The target was a small bacterial protein containing a DUF2442 domain. The nanobody's site on it spanned several β-strands and the helices beside them.

Target sequence: MLQITRVDIVDGQTLDIELSNGHLILFDTRHLPKTNHSYDVLRDLEVLPRPGTDGQNIFWRDGPRIALEEILQWLSIQQ

Starting nanobody (VHH): QVQLVESGGGSVQAGGSLRLSCVASGDTFDVYLFGWFRQAPGKEREGVAALISRSGRAYYADSVKGRFTVSLDNAKNTVYLQMNSLKPEDTALYYCAANADGGAFWLQPKYYDYWGQGTQVTVSA

Predicted structure:
């Protein structure tokens, strides 16, 4: 099963995501869905730089969660 | 729309150096990620290096780590690839690419929306 082994924020807004197969995803948080108000908290410079992971999700304390599957789906719908 | 134009390719003996340039024009404010790719005859296009446009943070394929350096001059919208200690295996057509969609497996060409026409690098033994 593919899992998140490390997540970091770089440049204040990019998720640098390492997977169990060694692949790296660079994901710009500005492209999170804006119709979901739970993502609004990521504009807070006290919140955005402190993501965590449980292997299947990226989450912020008292904030949004993003499943790895959601990120992969987002990447698959890009042209 | 983003246009990318590479230059700086050429022929060099093994152990030599080349610097590639990629000038970006158009809607470059939206570019999130620049990538360098290469393709040898009969092979698939492969990722070489990438750079986050806002920060200049760089990532490299294992085969080029320690030999290649990617950088960005924001004032000129120009991405560079400094290639040192070149090997015959580095012979390829080198492409500059850009992602404006905000997410990528950075080594994979399918996640890059804009591409240059390429510049040839030939490394002789």

Structures and outcomes alike were computed, so each verdict reflects a predicted interface rather than a measured affinity. Residues are numbered sequentially along each chain, not by an antibody scheme, and all mutations were in the binder.

In the starting model, the backbone of CDR3 residues G102 and A104 hydrogen-bonded to the backbone of target D28 and L26, while binder F105 sat among target L19, H23, I25, L72 and L75. Side chains from all three CDRs gathered around target L26. Each step was built on and compared with the baseline, meaning the best design up to that point.

Step 1 was L33T/R54F/R57M/A100E. L33 in CDR1 had rested on target L26. In CDR2, R54 had hydrogen-bonded to target Q13 and R57 had touched target V10, while A100 in CDR3 had grazed target H31. The set was predicted to weaken binding greatly and was dropped. No reliable pose emerged, and the loss could not be assigned to any one mutation.

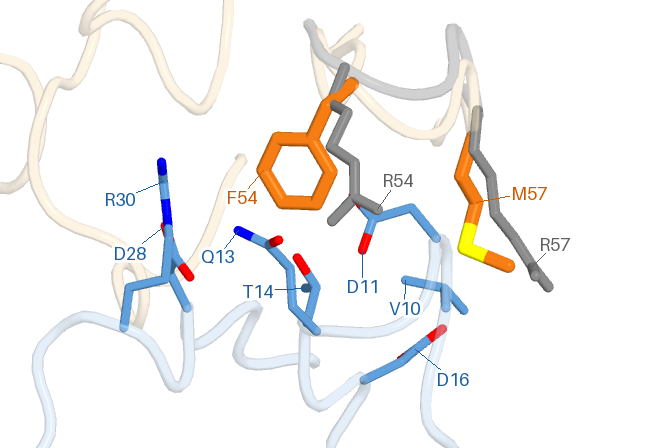
R54F and R57M laid onto the baseline pose near target V10, D11 and Q13, with old side chains gray, new ones orange and target residues blue. The close-ups each come from a single predicted structure, whose polar contacts are dashed; some don't hold up in repeat predictions, and the text doesn't count them.

Step 2, W106K, replaced a CDR3 tryptophan that had lain against target L24 and L26. By the model, the variant was less likely to bind, so the baseline stood. Its placement was uncertain, but a charged lysine was plausibly a poor partner for two leucines.

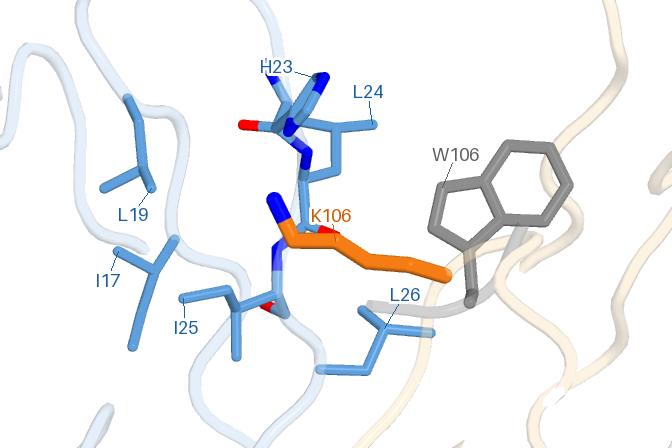
W106K superimposed on the baseline pose, with target L24, I25 and L26.

Step 3 combined L33V/D101L/G102R/Y111W. L33, D101 and Y111 had contacted target L26, Q78 and L75, respectively, and G102 had made its backbone bond to target D28. The predicted effect was negative, and none of the mutations was kept. The model settled on no dependable pose. Replacing a glycine held close to the target backbone may have been costly, though that mutation was not tested alone.

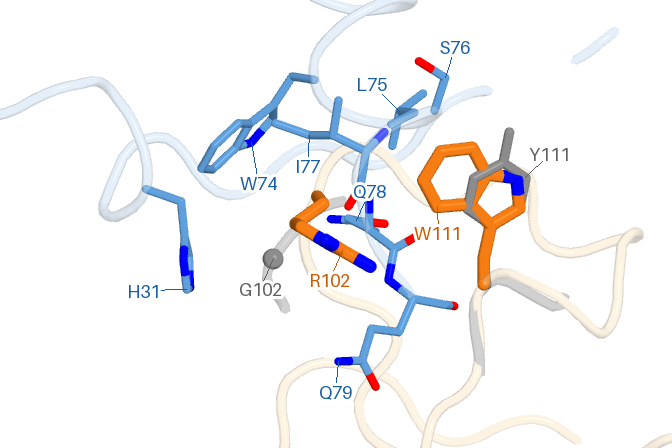
G102R and Y111W laid onto the baseline pose, near target H31, L75 and Q78.

In step 4, L33E alone changed the leucine that had touched target L26. Binding was predicted to weaken sharply, and the leucine stayed. The new contacts could not be read with confidence. A likely cost was pushing a carboxylate, which prefers water or a polar partner, against a hydrophobic side chain.

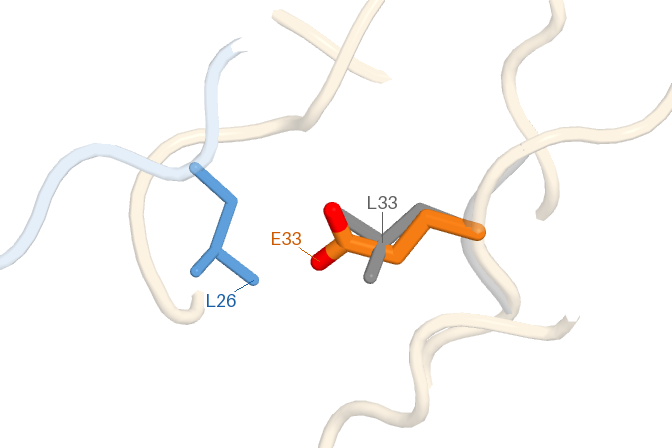
L33E overlaid on the baseline pose beside target L26.

Step 5 introduced R57L/G102T/K110G/D113Y. R57 had leaned on target V10, G102 had bonded to the backbone of target D28, K110 had brushed target Q79, and D113 had lacked a consistent partner. The model made this variant far less likely to bind, and it was discarded. It gave no trustworthy pose. As in step 3, G102 had been replaced, which hinted at a need for glycine there without establishing one.

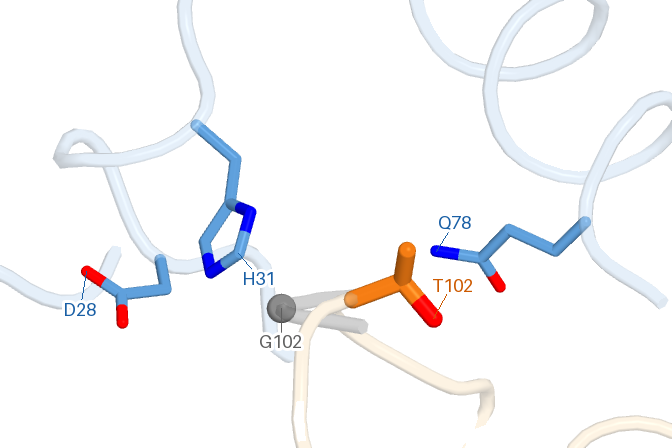
G102T laid onto the baseline pose, with target D28, H31 and Q78.

Step 6, L33F, put an aromatic ring in place of the leucine next to target L26. The predicted effect was strongly negative, leaving the baseline unchanged. The variant could not be placed reliably. Since phenylalanine and glutamate both fared badly, the position seemed to need leucine's size and shape as well as its hydrophobicity.

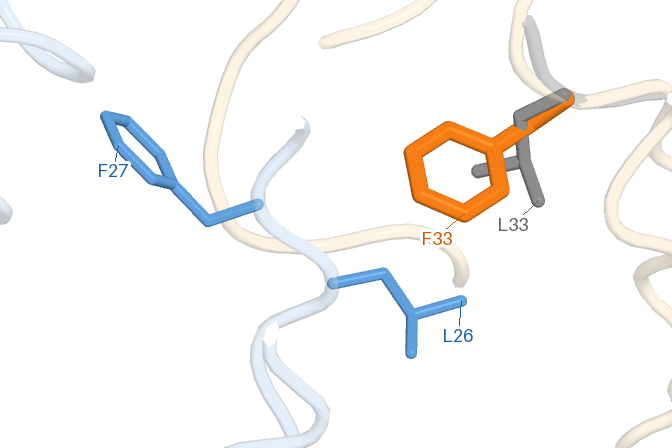
L33F superimposed on the baseline pose, beside target L26 and F27.

Step 7 was W106V, at the tryptophan that had covered target L24 and L26. It was predicted to strengthen binding greatly and became the baseline. V106 still touched target L24 and now also formed a backbone-to-backbone hydrogen bond with it. Valine is compact, nonpolar and favors strand geometry, so it probably let CDR3 pair further along the target strand while suiting the leucines better than lysine had. Elsewhere, binder Y32 gained hydrogen bonds to target D28 and R30, and binder I52 shifted from target T14 to V10. Binder S55 and R57 lost their packing against target D11 and V10.

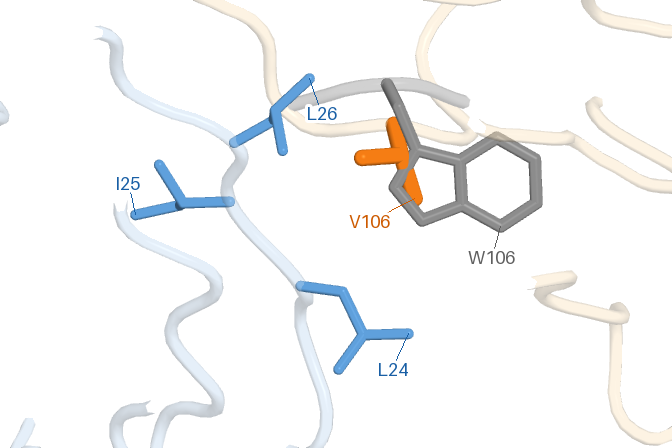
W106V alongside target L24, I25 and L26.

Step 8 paired I52L/D101R. In the new baseline, I52 of CDR2 had touched target V10 and L26, and the D101 backbone had hydrogen-bonded to target H31. The pair made binding more likely, by the model, and both were carried forward. L52 kept only the contact with target L26. R101 retained the bond to target H31, lay against target Q78 and hydrogen-bonded to that residue's backbone. Binder Y32 switched its hydrogen bonds to target T14 and the D28 backbone, binder R54 bonded to target Q13, and binder R57 no longer sat near the like charge of target R6. Arginine may have suited the carbonyls at the helix end better than aspartate, but neither mutation was isolated.

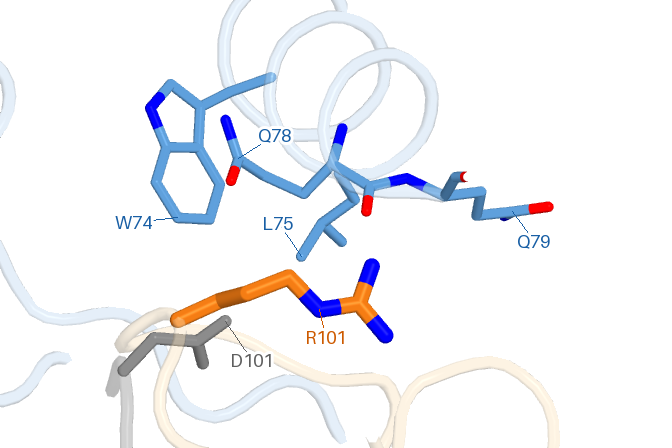
D101R near target W74, L75, Q78 and Q79.

In step 9, K110Q removed the charge from a CDR3 residue that had rested on target Q79. Predicted binding was about the same, and K110 was retained. Glutamine only skimmed target Q79, suggesting that neither the charge nor this peripheral contact contributed much.

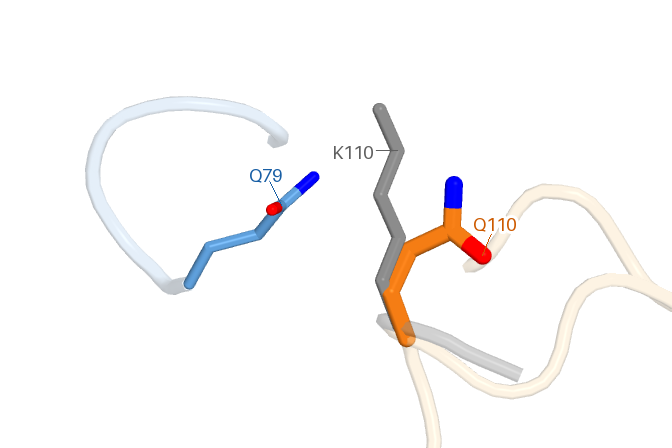
K110Q beside target Q79.

Step 10 was Y32F/R57K/A100V/L107F. Y32 in CDR1 had contacted target T14, L26 and D28, with hydrogen bonds to T14 and the D28 backbone. R57 had touched target V10, while A100 and L107 had made no lasting contact. The predicted effect was positive, and all four entered the baseline. F32 gave up the hydrogen bonds and nestled against target T14, L26 and F27. K57 stayed on target V10, V100 still had no regular partner, F107 grazed target L24, and binder Y59 lost its contact with that leucine. A purely nonpolar ring at position 32 may have fitted the patch better, although the gain belonged to the set as a whole.

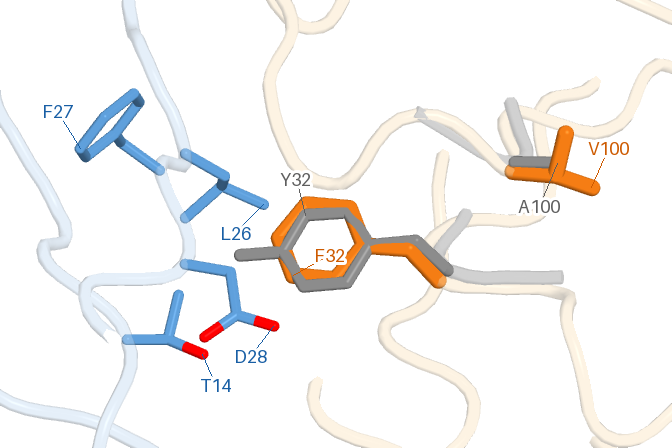
Y32F and A100V, with target T14, L26, F27 and D28.

Step 11, S53P, altered a CDR2 serine that had no stable contact with the target. The model found binding neither more nor less likely, and the serine stayed. Proline did not engage the target either, and the loop apparently tolerated its rigidity.

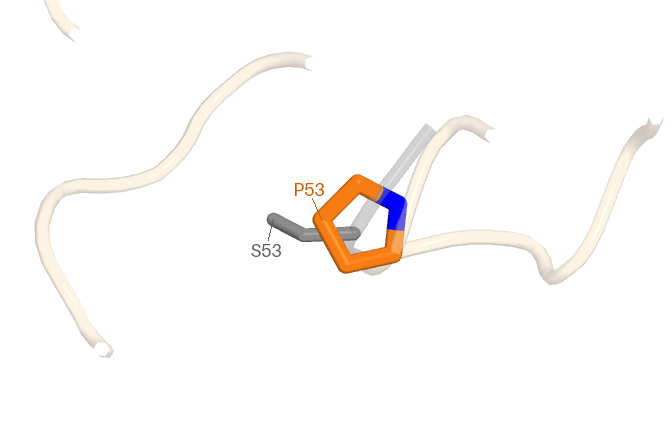
S53P, with no target residue close enough to be drawn.

Step 12 was A104F, at the CDR3 alanine whose backbone had paired with target L26. This mutation was predicted to weaken binding severely and was rejected. The backbone bond survived, though binder R101 stopped packing against target Q78. Those contacts hardly explained so large a loss. A bulky ring may have crowded a place where the two chains ran close together.

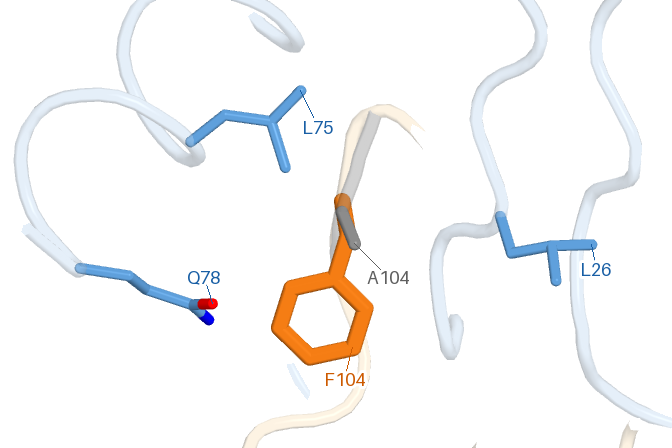
A104F among target L26, L75 and Q78.

In step 13, G103F replaced the neighboring glycine, which had lightly touched target L26, F27, W74 and L75. The predicted effect was neutral, so the baseline held. F103 packed against target F27, H31, L75 and Q78, while binder R101 lost its packing on target Q78. There seemed to be room for a ring here, unlike at position 104, but the added contact brought no net benefit.

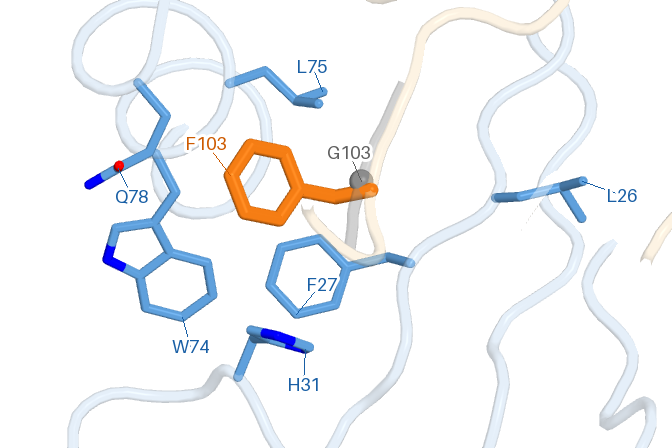
G103F with target F27, H31, L75 and Q78.

Step 14 combined R101P/V106S. R101 had bonded through its backbone to target H31 and had both touched and hydrogen-bonded to target Q78. V106 had paired with the backbone of target L24 and contacted target L24 and L26. The variant was less likely to bind, by the model, and was set aside. P101 still touched target Q78 but made neither hydrogen bond. S106 kept its backbone bond and the contact with target L26, but no longer packed against target L24. New contacts from binder S55 to target D11 and binder Y59 to target L24 did not compensate. Proline's lack of a backbone NH, serine's smaller nonpolar surface, or both could have been responsible.

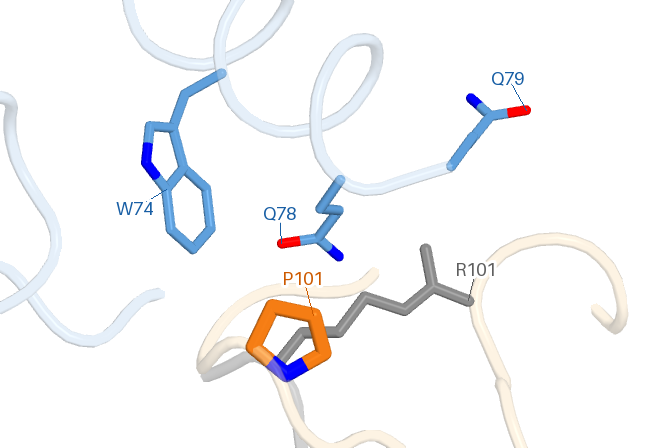
R101P near target W74, Q78 and Q79.

Step 15, R101Q, changed only the arginine that had linked target H31 and Q78. Predicted binding barely moved, and R101 remained. Glutamine preserved the backbone bond to target H31 and lost the interactions with target Q78, implying that those interactions and the positive charge were dispensable.

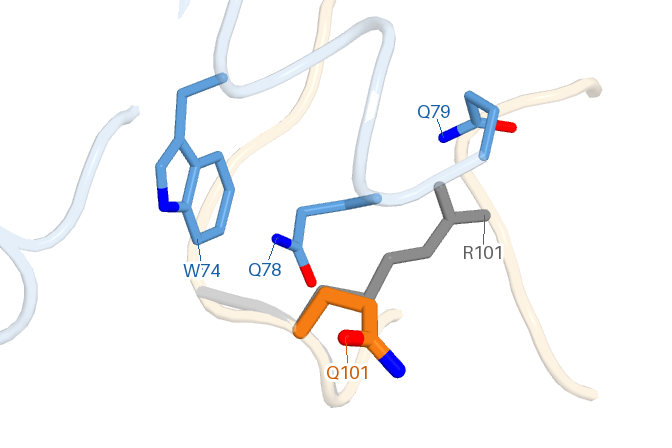
R101Q with target W74, Q78 and Q79.

Step 16 was S55H, at a CDR2 serine that had hydrogen-bonded to target D11. By the model, the variant was about as likely to bind as the baseline, and it was not adopted. Histidine leaned on target D11 instead, and binder R54 gained a salt bridge to the same aspartate. One polar interaction may simply have replaced another.

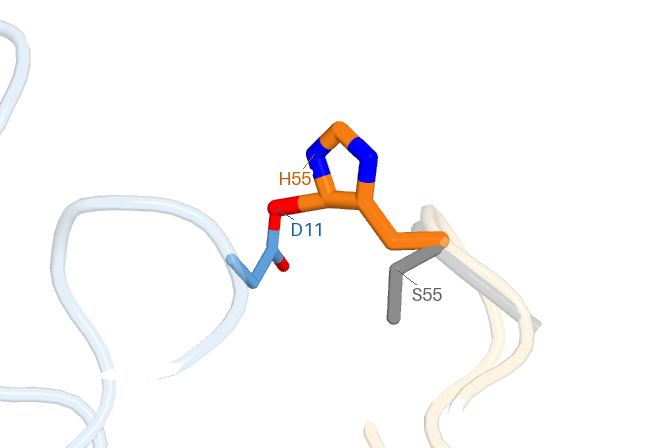
S55H beside target D11.

In step 17, R101L put a nonpolar side chain where arginine had engaged target H31 and Q78. No appreciable change in binding was predicted, and the baseline was kept. Leucine maintained the backbone bond to target H31 and rested against target Q78. With arginine, glutamine and leucine performing alike, their shared backbone bond probably mattered more than the side chain.

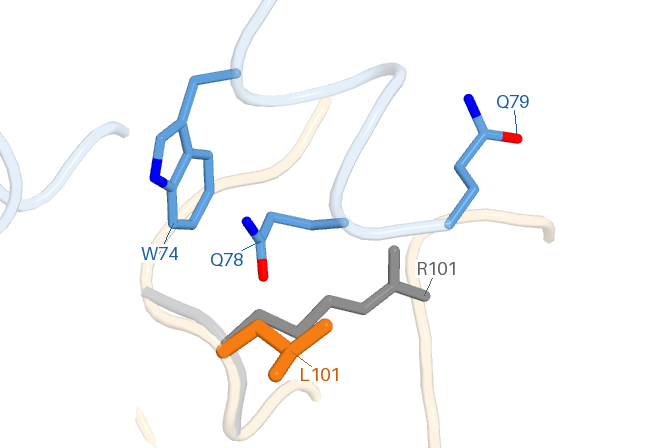
R101L near target W74, Q78 and Q79.

Step 18 paired F105I/Y111F in CDR3. F105 had reached target L19, H23, I25, L72 and L75, and Y111 had lain on target L75. The predicted effect was roughly nil, and neither mutation was kept. I105 contacted only target H23, while F111 held target L75 and added Q79. The contacts did not explain why losing so much packing cost so little, and the two mutations may have offset each other.

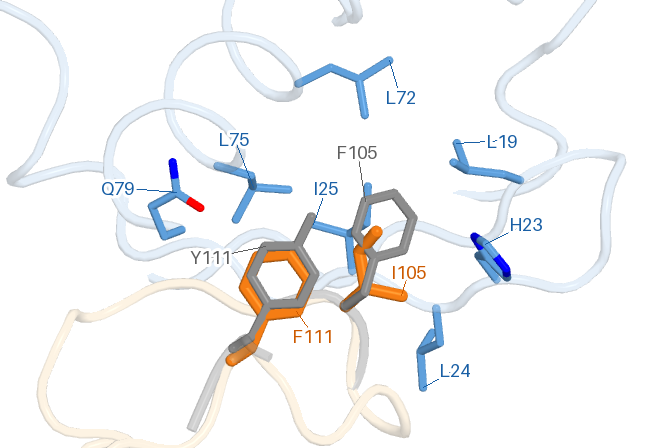
F105I and Y111F, with target L19, H23, I25, L72, L75 and Q79.

The best design overall came from step 10 and carried Y32F/I52L/R57K/A100V/D101R/W106V/L107F. Its interface was modelled with confidence, and it was predicted to be far more likely to bind than the starting nanobody.

Final sequence: QVQLVESGGGSVQAGGSLRLSCVASGDTFDVFLFGWFRQAPGKEREGVAALLSRSGKAYYADSVKGRFTVSLDNAKNTVYLQMNSLKPEDTALYYCAANVRGGAFVFQPKYYDYWGQGTQVTVSA

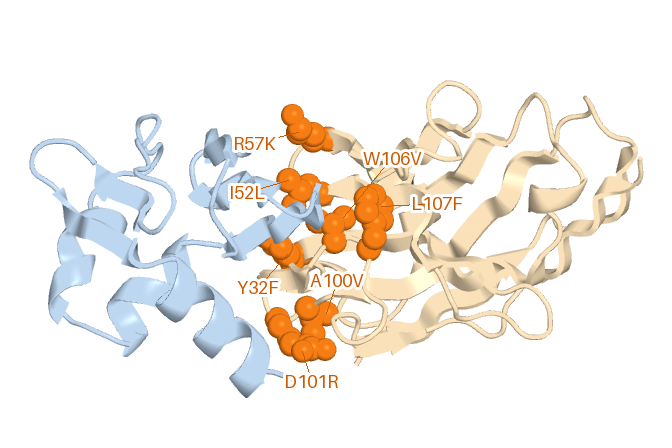
The whole final complex, with the target pale blue, the binder pale orange and side chains that differ from the start as orange spheres.

The predictions favored a binder whose CDR3 ran along the target strand, with backbone hydrogen bonds from binder G102, A104 and V106 to target D28, L26 and L24. The clearest gain came from a compact, β-branched, nonpolar side chain at binder position 106. Alanine was much preferred to phenylalanine at 104, and glycine was the safest choice at 102, although it was only ever replaced alongside other mutations.

Around target L26, the model favored hydrophobic cover, with leucine at binder position 33 and an aromatic ring at 32. Binder Y59, never mutated, added to that cover and hydrogen-bonded to target D16. Toward the target's C-terminal helix, binder 105 and 111 supplied nonpolar packing and tolerated a joint change to other hydrophobic residues. Binder 101 accepted varied side chains that preserved its backbone bond to target H31, and positions 53, 55, 103 and 110 each took a substitution without gain or loss. The predictions argued against a negative charge or an aromatic ring at 33, bulk at 104, lysine or tryptophan at 106, and proline at 101 combined with serine at 106.